# Tuning a nanobody against a lipocalin-like domain

Our target was a lipocalin-like domain-containing protein from leotiomyceta.

Target sequence: MERPKSLRSQLTGSWSLESYYAYLPKDPSDIYHPMGPNATGIIMYEIERNGSPMYTSDGYMSAQLCNPEPSSTAAQPYIAYTGAFWLDEAGDEKGPLLHHQMRDSNLSALRGDVQRRLMKITDENDGSRYLTLAPEGPMVIGPDGLERVLVVRWKRLEDNSDGLRSHPSKDVGGKL

Starting nanobody, numbered sequentially rather than by an antibody scheme: EVQLVESGGGLVQAGGSLRLSCVASGITISDSIMAWYRQPPGNERDWVATIYFRLTFYADSVKGRFTVSRDNAKNTLYLQMNSLEPEDTATYYCWDQFKKIWGQGTLVTVSS

Predicted complex (target, then binder):
């Protein structure tokens, strides 16, 4: 399989949530799971070819994250958001910068925000492809008020166009 | 078959400098979150520095004296340690966050 050169073309498609946790630098075994240790999810990126010529976005994205073992009390059991995305490949010293317009979300605090993510696409020796998304630094997340490094990794989903024309999407979620 | 191998430790006088290396195999360090930790004699392992994309973070005790960096062509993580103090005496370990793998460590002894 010949791999496309552009970062945008590599990003296009569907990705399954592989990891979503925040660790404490002082003790990397001290891990906080914002959506539980077995969170699942899908994020999809599609380039819009017939969009507005005045629009600077590269296309649209949609994300869903699910905690399969939801608590009744505190954490969001499901996170969904959709909106435009665009990729600034020039970036700054930090590398490429991916923007998620949080147009619609089940979380009102996300709506209207533009989420900025450092991003990297990597290939593993077994043929798997991963998308790593990260905030632009450590963040306060979790019950102890300490800064943690958030790790969000997505695994490339295979194209299912061969005979499987549609998968109905479940409710979409994700805090990234 | 992932391996992290530290080197560059040794005996150094207070006020001196030392550069540690961590050569990685079985992973590409530019694709990961890499860190340095240290374990002083008889104490718990302490965080020193993390490199994450092009961001670097440091423990307060080493800020301004230590610099973490990497050379992607050599798949090697570095820790430049300047203005060394006897309290910096420790075994220094390289860590890969994605594979959860430690190196074997390299001893740094800072004499007064």
């Amino acid at each position: 399989m010949e791999r496309p050169k552009s970062l945008r073309s590599q990003l296009t498609g569907s990705w399954s949530l592989e990891s979503y946790y925040a660790y404490l630098p002082k003790d990397p075994s001290d891990i906080y799971h914002p959506m539980g240790p077995n969170a699942t999810g899908i994020i999809m990126y599609e380039i819009e070819r017939n969009g507005s010529p005045m629009y600077t976005s590269d296309g649209y994205m949609s994300a869903q994250l699910c905690n399969p073992e939801p608590s009744s009390t505190a954490a969001q059991p499901y996170i969904a958001y959709t909106g435009a995305f665009w990729l600034d490949e020039a970036g700054d010293e930090k590398g490429p910068l991916l923007h998620h317009q949080m147009r619609d979300s089940n979380l009102s605090a996300l709506r209207g925000d533009v989420q900025r993510r450092l991003m990297k696409i990597t290939d593993e020796n077994d043929g798997s492809r991963y998308l790593t998304l990260a905030p632009e630094g450590p963040m306060v997340i979790g019950p102890d008020g300490l800064e943690r490094v958030l790790v969000v990794r997505w695994k490339r989903l295979e194209d299912n166009s061969d005979g499987l024309r549609s998968h109905p999407s479940k409710d979409v979620g994700g805090k990234l | 078959e992932v391996q992290l191998v530290e080197s560059g430790g040794g005996l150094v006088q207070a006020g001196g400098s030392l550069r540690l290396s961590c050569v990685a195999s079985g992973i590409t360090i530019s694709d990961s979150i890499m860190a340095w930790y240290r374990q002083p004699p008889g104490n718990e392992r302490d965080w020193v520095a993390t490199i994450y994309f092009r961001l670097t973070f440091y423990a307060d005790s080493v800020k301004g004296r230590f610099t973490v960096s990497r050379d992607n062509a050599k798949n090697t993580l570095y820790l430049q340690m300047n203005s060394l103090e006897p309290e910096d005496t420790a075994t220094y370990y390289c860590w890969d966050q994605f594979k959860k793998i430690w190196g074997q460590g390299t001893l740094v002894t800072v004499s007064s």

Every structure and binding effect here was computed, not measured, and could be mistaken.

## Round 1: p.Phe53Asp + p.Phe57Trp

Versus the starting design, the p.Phe53Asp + p.Phe57Trp variant was predicted to bind far more weakly, so we kept the original. In CDR2, Phe53 had covered the target's Leu118, Met119, Lys120, Thr132 and Ala134, while Phe57 lay against its Pro138 and Val149. The variant could not be placed reliably. A charge on that largely greasy patch may have been costly, but we could not separate the swaps.

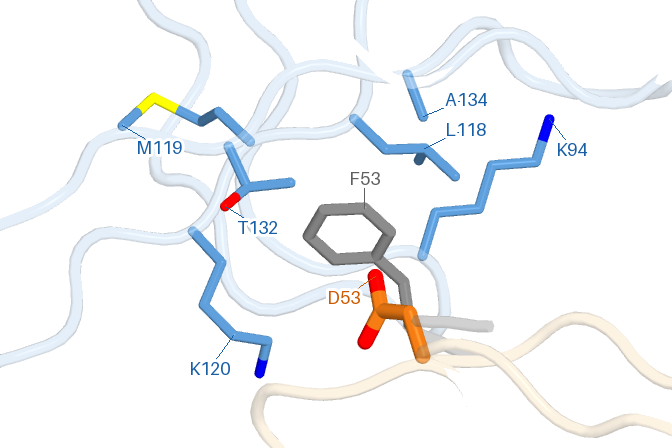
Here is p.Phe53Asp near the target's Leu118, Lys120 and Ala134, with the old side chain gray, the new one orange and target residues blue. Dashes in these pictures mark polar contacts in a single prediction; a bond that most other predictions lack is treated as absent in the text.

## Round 2: p.Ile33Glu

The prediction for p.Ile33Glu was strongly favorable, making it the incumbent. In CDR1, isoleucine had only grazed the target's Tyr23 and Val151. Glutamate settled against both and hydrogen-bonded to the target's Tyr21, while the binder's Ser30 and Gln97 gained hydrogen bonds too. A longer side chain with a polar tip seemed to suit these tyrosines.

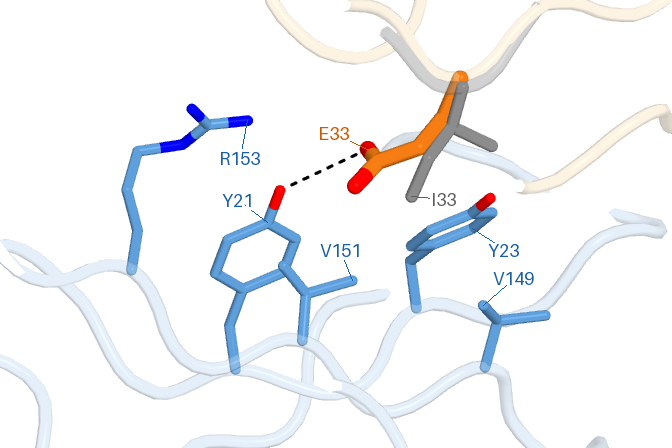
This is p.Ile33Glu beside the target's Tyr21, Tyr23 and Val151.

## Round 3: p.Arg54Glu

With p.Arg54Glu, modelled engagement was preserved, and the incumbent stayed. This CDR2 arginine had rested along the target's Glu93, Lys94 and Gly95; glutamate kept only Lys94. Since reversing the charge mattered so little, this loop contact probably contributed little.

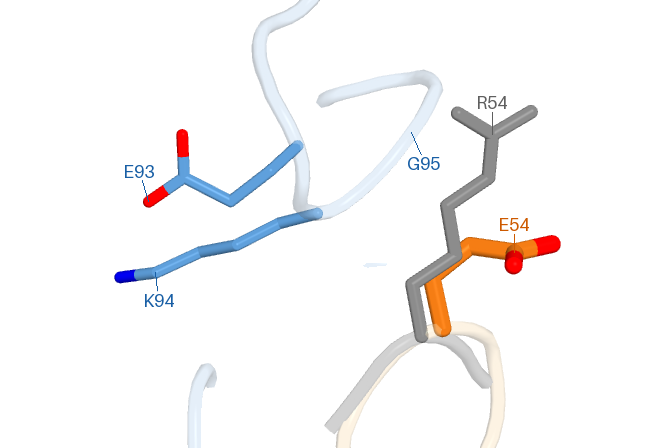
We see p.Arg54Glu by the target's Glu93, Lys94 and Gly95.

## Round 4: p.Tyr52His + p.Phe98Val

For p.Tyr52His + p.Phe98Val, the computed verdict was beneficial, and we carried both forward. In CDR2, Tyr52 had touched the target's Ala134, Val149 and Val151 and hydrogen-bonded to its Leu150 backbone; histidine retained just Val149. In CDR3, valine leaned on the target's Arg153, as phenylalanine had. Those contacts hardly explained the gain, although the binder's Glu33 acquired a salt bridge to the target's Lys120.

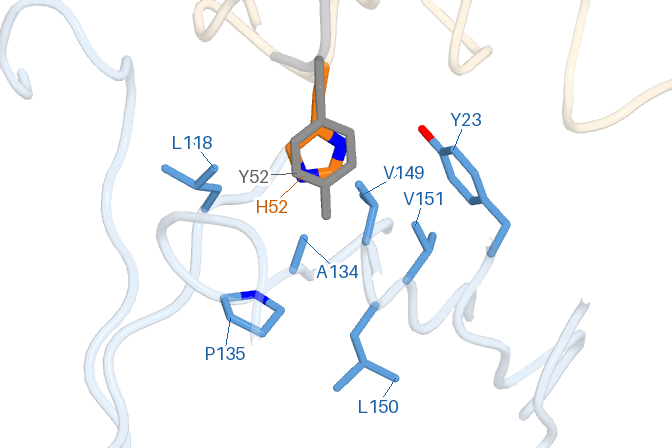
Here p.Tyr52His appears with the target's Ala134, Val149, Leu150 and Val151.

## Round 5: p.Ser32Gln + p.His52Leu

Versus the incumbent, p.Ser32Gln + p.His52Leu was expected to bind much more weakly and was dropped. In CDR1, serine had skimmed the target's Lys120, whereas glutamine hydrogen-bonded to its Thr122 and Thr132. Leucine traded the target's Val149 for Ala134. Meanwhile the binder's Ser30 and Glu33 lost their bonds to Lys120, perhaps outweighing the new ones.

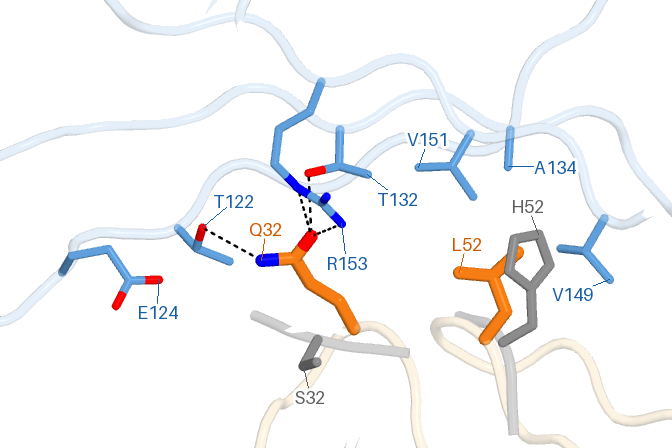
These are p.Ser32Gln and p.His52Leu near the target's Thr122, Thr132, Ala134 and Val149.

## Round 6: p.Asp31Pro + p.Phe53Met

The predicted effect of p.Asp31Pro + p.Phe53Met was highly unfavorable, so the incumbent held. In CDR1, Asp31 had hydrogen-bonded to the target's Thr122, a bond proline's side chain cannot make. Methionine covered much of Phe53's patch but left the target's Lys120, which also lost its salt bridge to the binder's Glu33. Either swap could have been responsible.

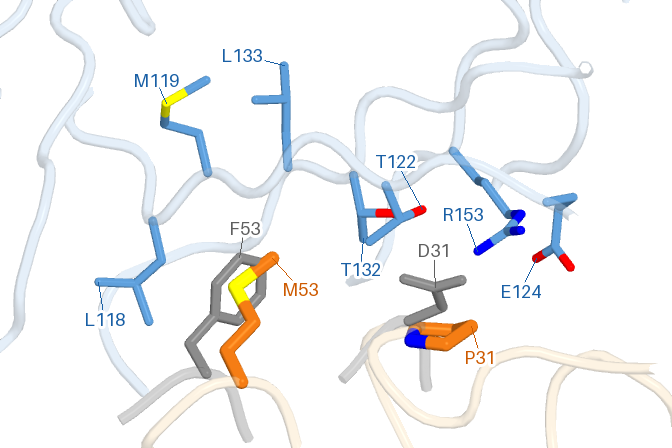
This shows p.Asp31Pro and p.Phe53Met with the target's Leu118, Thr122 and Thr132.

## Round 7: p.Asp31Asn + p.Val98Asp

With p.Asp31Asn + p.Val98Asp, predicted engagement was enhanced, giving us a new incumbent. Notice the charges. Asp31 had sat near the target's negative Glu124. Neutral asparagine hydrogen-bonded to that glutamate, to Thr122 and to the Asp123 backbone, while its own backbone engaged Arg153. Where valine had merely touched Arg153, Asp98 formed a salt bridge and also hydrogen-bonded to the target's Tyr21. Both swaps plausibly helped, despite the binder's Glu33 losing its bridge to the target's Lys120.

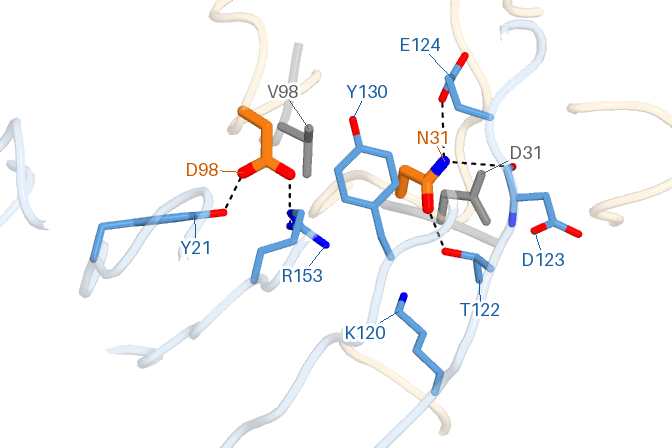
Here are p.Asp31Asn and p.Val98Asp among the target's Tyr21, Thr122, Glu124 and Arg153.

## Round 8: p.His52Asp

For p.His52Asp, the computed verdict was sharply detrimental, and histidine stayed. Aspartate left the target's Val149 to hydrogen-bond with its Tyr23 and form a salt bridge with its Lys120. But the nanobody shifted, breaking hydrogen bonds from its Thr28, Ser30 and Asn31. The new charge pair apparently came at CDR1's expense.

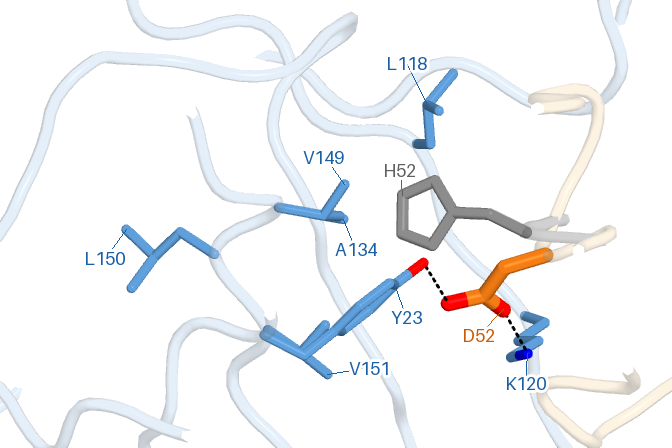
We see p.His52Asp with the target's Tyr23, Lys120 and Val149.

## Round 9: p.Thr28Gly

The p.Thr28Gly variant was predicted to bind about as well as the incumbent, which we kept. Glycine gave up this CDR1 threonine's hydrogen bond to the target's Glu124. The binder's Asn31 nestled closer to that glutamate, possibly compensating.

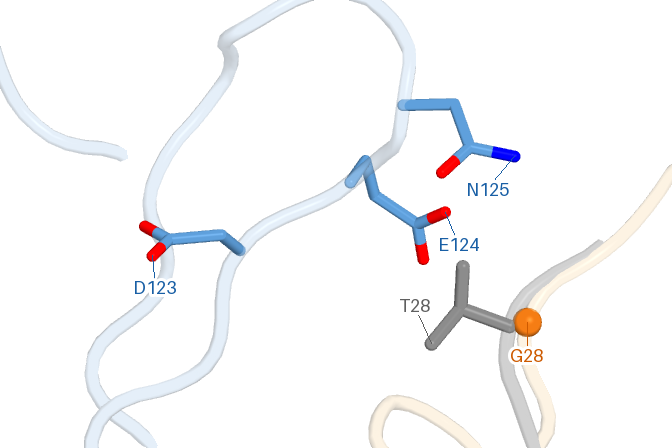
This is p.Thr28Gly beside the target's Asp123, Glu124 and Asn125.

## Round 10: p.Asp98Lys

The prediction for p.Asp98Lys was strongly unfavorable, so aspartate remained. Lysine found a salt bridge with the target's Glu124, but gave up aspartate's bonds to Tyr21 and Arg153 and put a positive charge beside that arginine. The binder's Glu33 took over those partners, losing its hydrogen bond to the target's Tyr23. Repulsion and rearrangement probably both cost something.

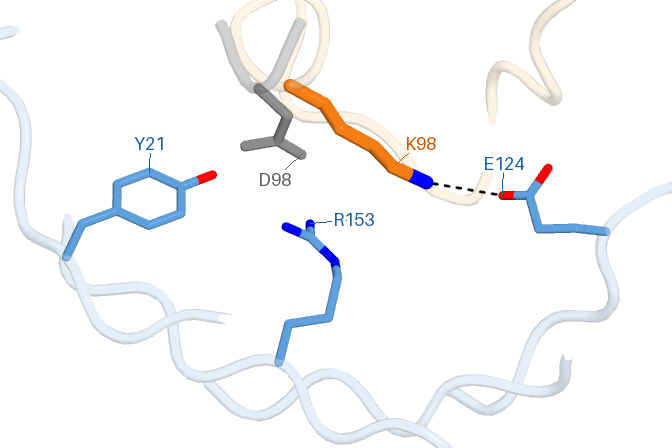
Here p.Asp98Lys sits among the target's Tyr21, Glu124 and Arg153.

## Round 11: p.Asn31Thr + p.His52Phe

With p.Asn31Thr + p.His52Phe, modelled engagement was severely impaired, and we kept neither. Threonine rested against the target's Lys120 and Thr122 without asparagine's hydrogen bonds. Phenylalanine extended histidine's Val149 contact to the target's Ala134 and Val151. Extra nonpolar contact seemingly could not repay the lost polar network.

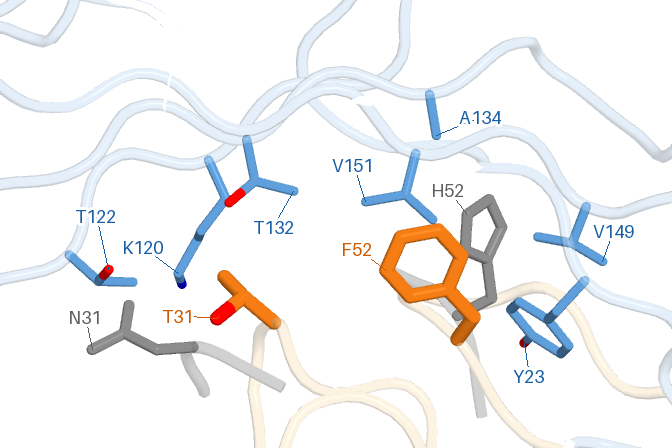
These are p.Asn31Thr and p.His52Phe near the target's Thr122, Ala134, Val149 and Val151.

## Round 12: p.Asn31Tyr + p.Phe53Gln

For p.Asn31Tyr + p.Phe53Gln, the computed verdict was heavily detrimental, leaving the incumbent in place. No trustworthy arrangement emerged, so we had no new contacts to read. Tyrosine may have crowded asparagine's niche by the target's Thr122, or polar glutamine may have suited the Leu118 patch poorly.

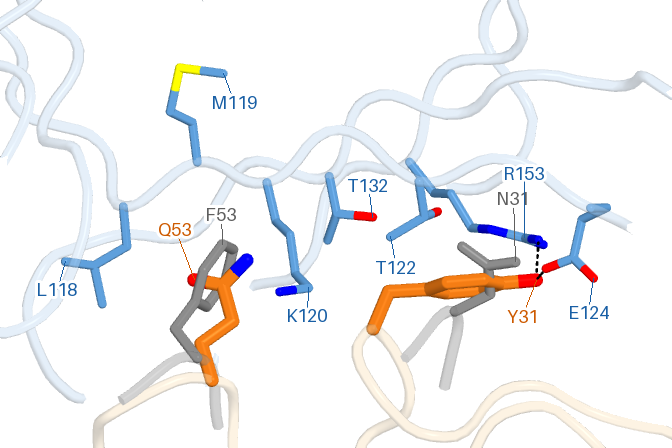
This shows p.Asn31Tyr and p.Phe53Gln with the target's Leu118, Thr122 and Glu124.

## Round 13: p.Ile27Ala + p.Asp98Asn

Versus the incumbent, p.Ile27Ala + p.Asp98Asn was expected to bind far more weakly and was discarded. Binder position 27, in CDR1, only brushed the target either way. Asparagine still touched the target's Arg153 but lacked the salt bridge and the Tyr21 hydrogen bond, making the missing charge the likelier cause.

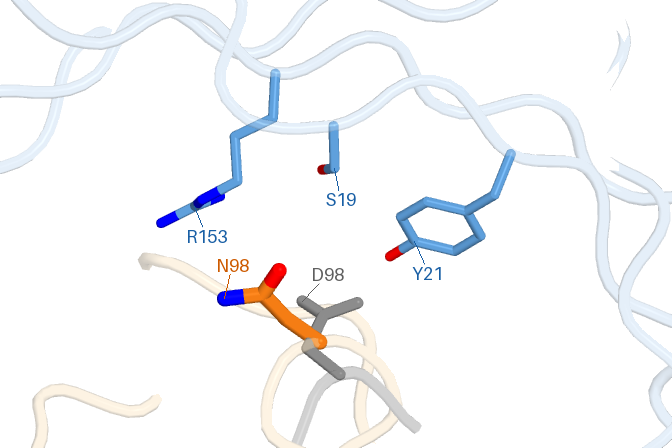
We see p.Asp98Asn beside the target's Tyr21 and Arg153.

## Round 14: p.Arg54Gly + p.Asp98Lys

The predicted effect of p.Arg54Gly + p.Asp98Lys was very unfavorable, and the incumbent stood. Glycine largely withdrew from the target's Lys94 loop, and lysine again confronted its Arg153. Because p.Asp98Lys alone had caused a large predicted loss, we learned little about the glycine.

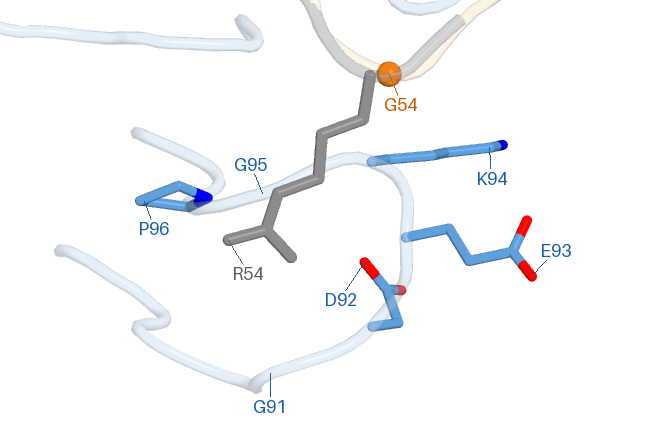
Here is p.Arg54Gly by the target's Glu93, Lys94 and Gly95.

## Round 15: p.Ile27Asn + p.Thr50Leu

With p.Ile27Asn + p.Thr50Leu, predicted engagement was preserved, so we adopted neither. Asparagine, like isoleucine, stayed at the fringe of the target's Glu124. In CDR2, leucine exchanged threonine's contact with the target's Tyr23 for one with Pro25, apparently an even trade.

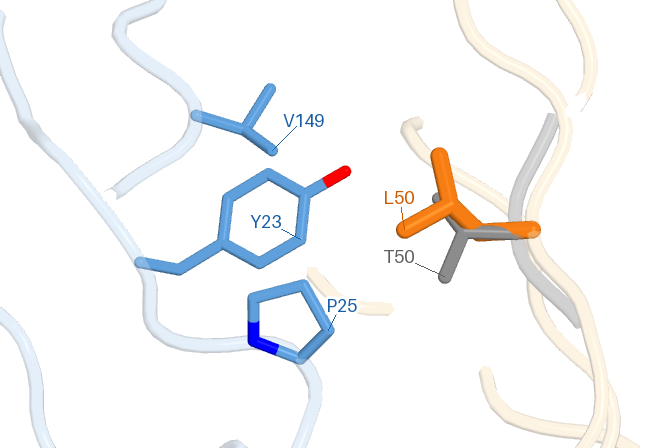
This is p.Thr50Leu with the target's Tyr23, Pro25 and Val149.

## Round 16: p.Gln97Met + p.Lys100Arg

For p.Gln97Met + p.Lys100Arg, the computed verdict was strongly detrimental, and we dropped both. In CDR3, methionine lay against the target's Tyr21, Tyr23 and Ile31 but forfeited glutamine's hydrogen bond to its Pro28 backbone. Arginine, like lysine, made only glancing contact. The binder's Asn31 and Glu33 also lost hydrogen bonds, so polar losses may have dominated.

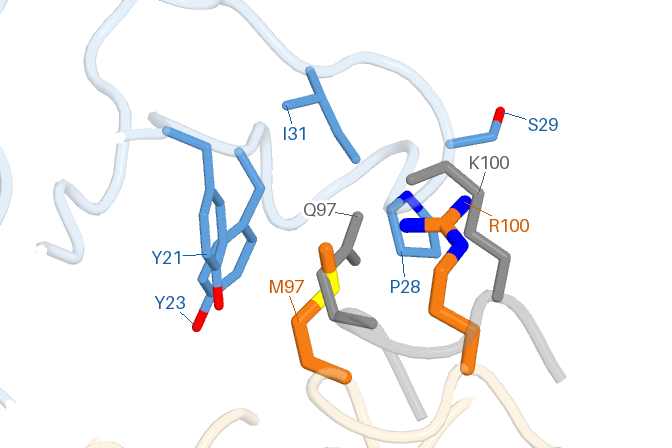
Here p.Gln97Met and p.Lys100Arg appear near the target's Tyr23, Pro28 and Ile31.

## Round 17: p.Glu33Val + p.His52Tyr

Versus the incumbent, p.Glu33Val + p.His52Tyr was predicted to bind much more weakly and was set aside. Valine touched the target's Tyr23 but lost glutamate's hydrogen bond there and its Val151 contact. Tyrosine spread well beyond histidine's footprint, even hydrogen-bonding to the target's Leu133 backbone. Again, broader contact at binder position 52 apparently could not offset losses elsewhere.

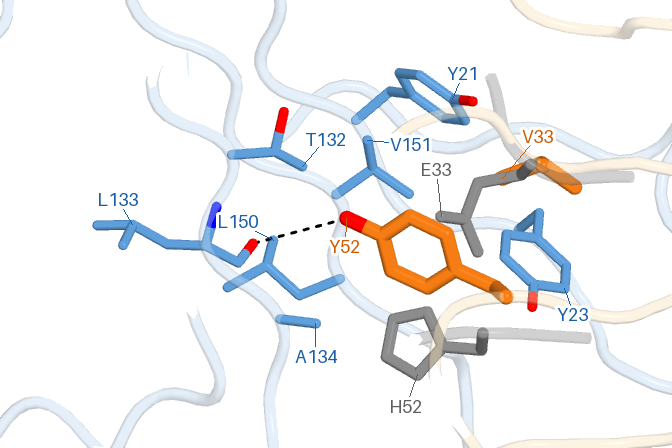
These are p.Glu33Val and p.His52Tyr among the target's Tyr23, Leu133, Ala134 and Val151.

## Round 18: p.Glu33Gly

The prediction for p.Glu33Gly was highly unfavorable, so glutamate stayed. Glycine scarcely reached the target's Tyr23, the nanobody shifted, and its Ser30 and Asn31 lost hydrogen bonds. Glu33 therefore seemed to hold CDR1 in position.

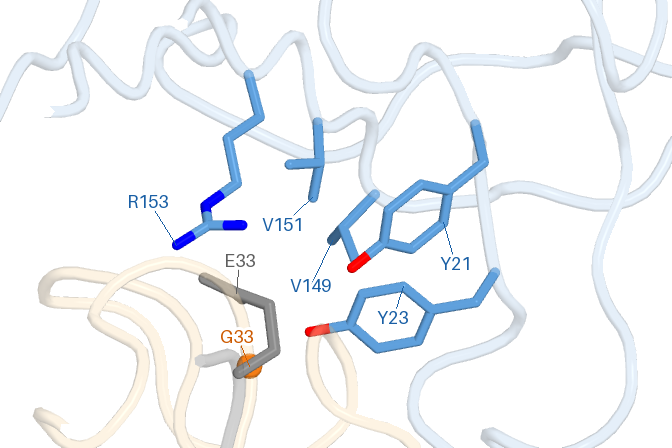
We see p.Glu33Gly with the target's Tyr21, Tyr23 and Val151.

## What this target wants

Our best design came from round 7 and differed from the start by p.Asp31Asn + p.Ile33Glu + p.Tyr52His + p.Phe98Asp. It was predicted to bind far better, with a confidently modelled interface.

Final sequence: EVQLVESGGGLVQAGGSLRLSCVASGITISNSEMAWYRQPPGNERDWVATIHFRLTFYADSVKGRFTVSRDNAKNTLYLQMNSLEPEDTATYYCWDQDKKIWGQGTLVTVSS

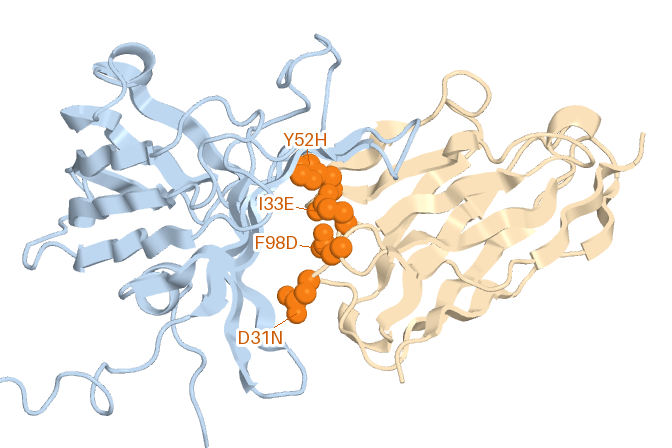
Here is the whole final complex, target pale blue and binder pale orange, with the side chains changed from the start as orange spheres.

So what did the predictions favor? Most clearly, glutamate at binder position 33, reaching the target's Tyr23 and Val151, and aspartate at 98, meeting its Arg153 and Tyr21. They also favored neutral, hydrogen-bonding asparagine at 31, facing the target's Thr122 and Glu124.

With less certainty, since the swaps mostly came in pairs, they favored histidine at binder position 52, phenylalanine at 53 over the target's Leu118 patch, and glutamine at 97. The framework's Tyr37, Trp47 and Trp102, along with CDR3's Trp95, met the target around Pro25 to Pro28 but were never varied. Binder positions 27, 28, 50 and 54 tolerated some change.

The predictions argued against a positive charge beside the target's Arg153, a short side chain at binder position 33, aspartate at 52, and extra contacts bought by breaking CDR1's hydrogen bonds.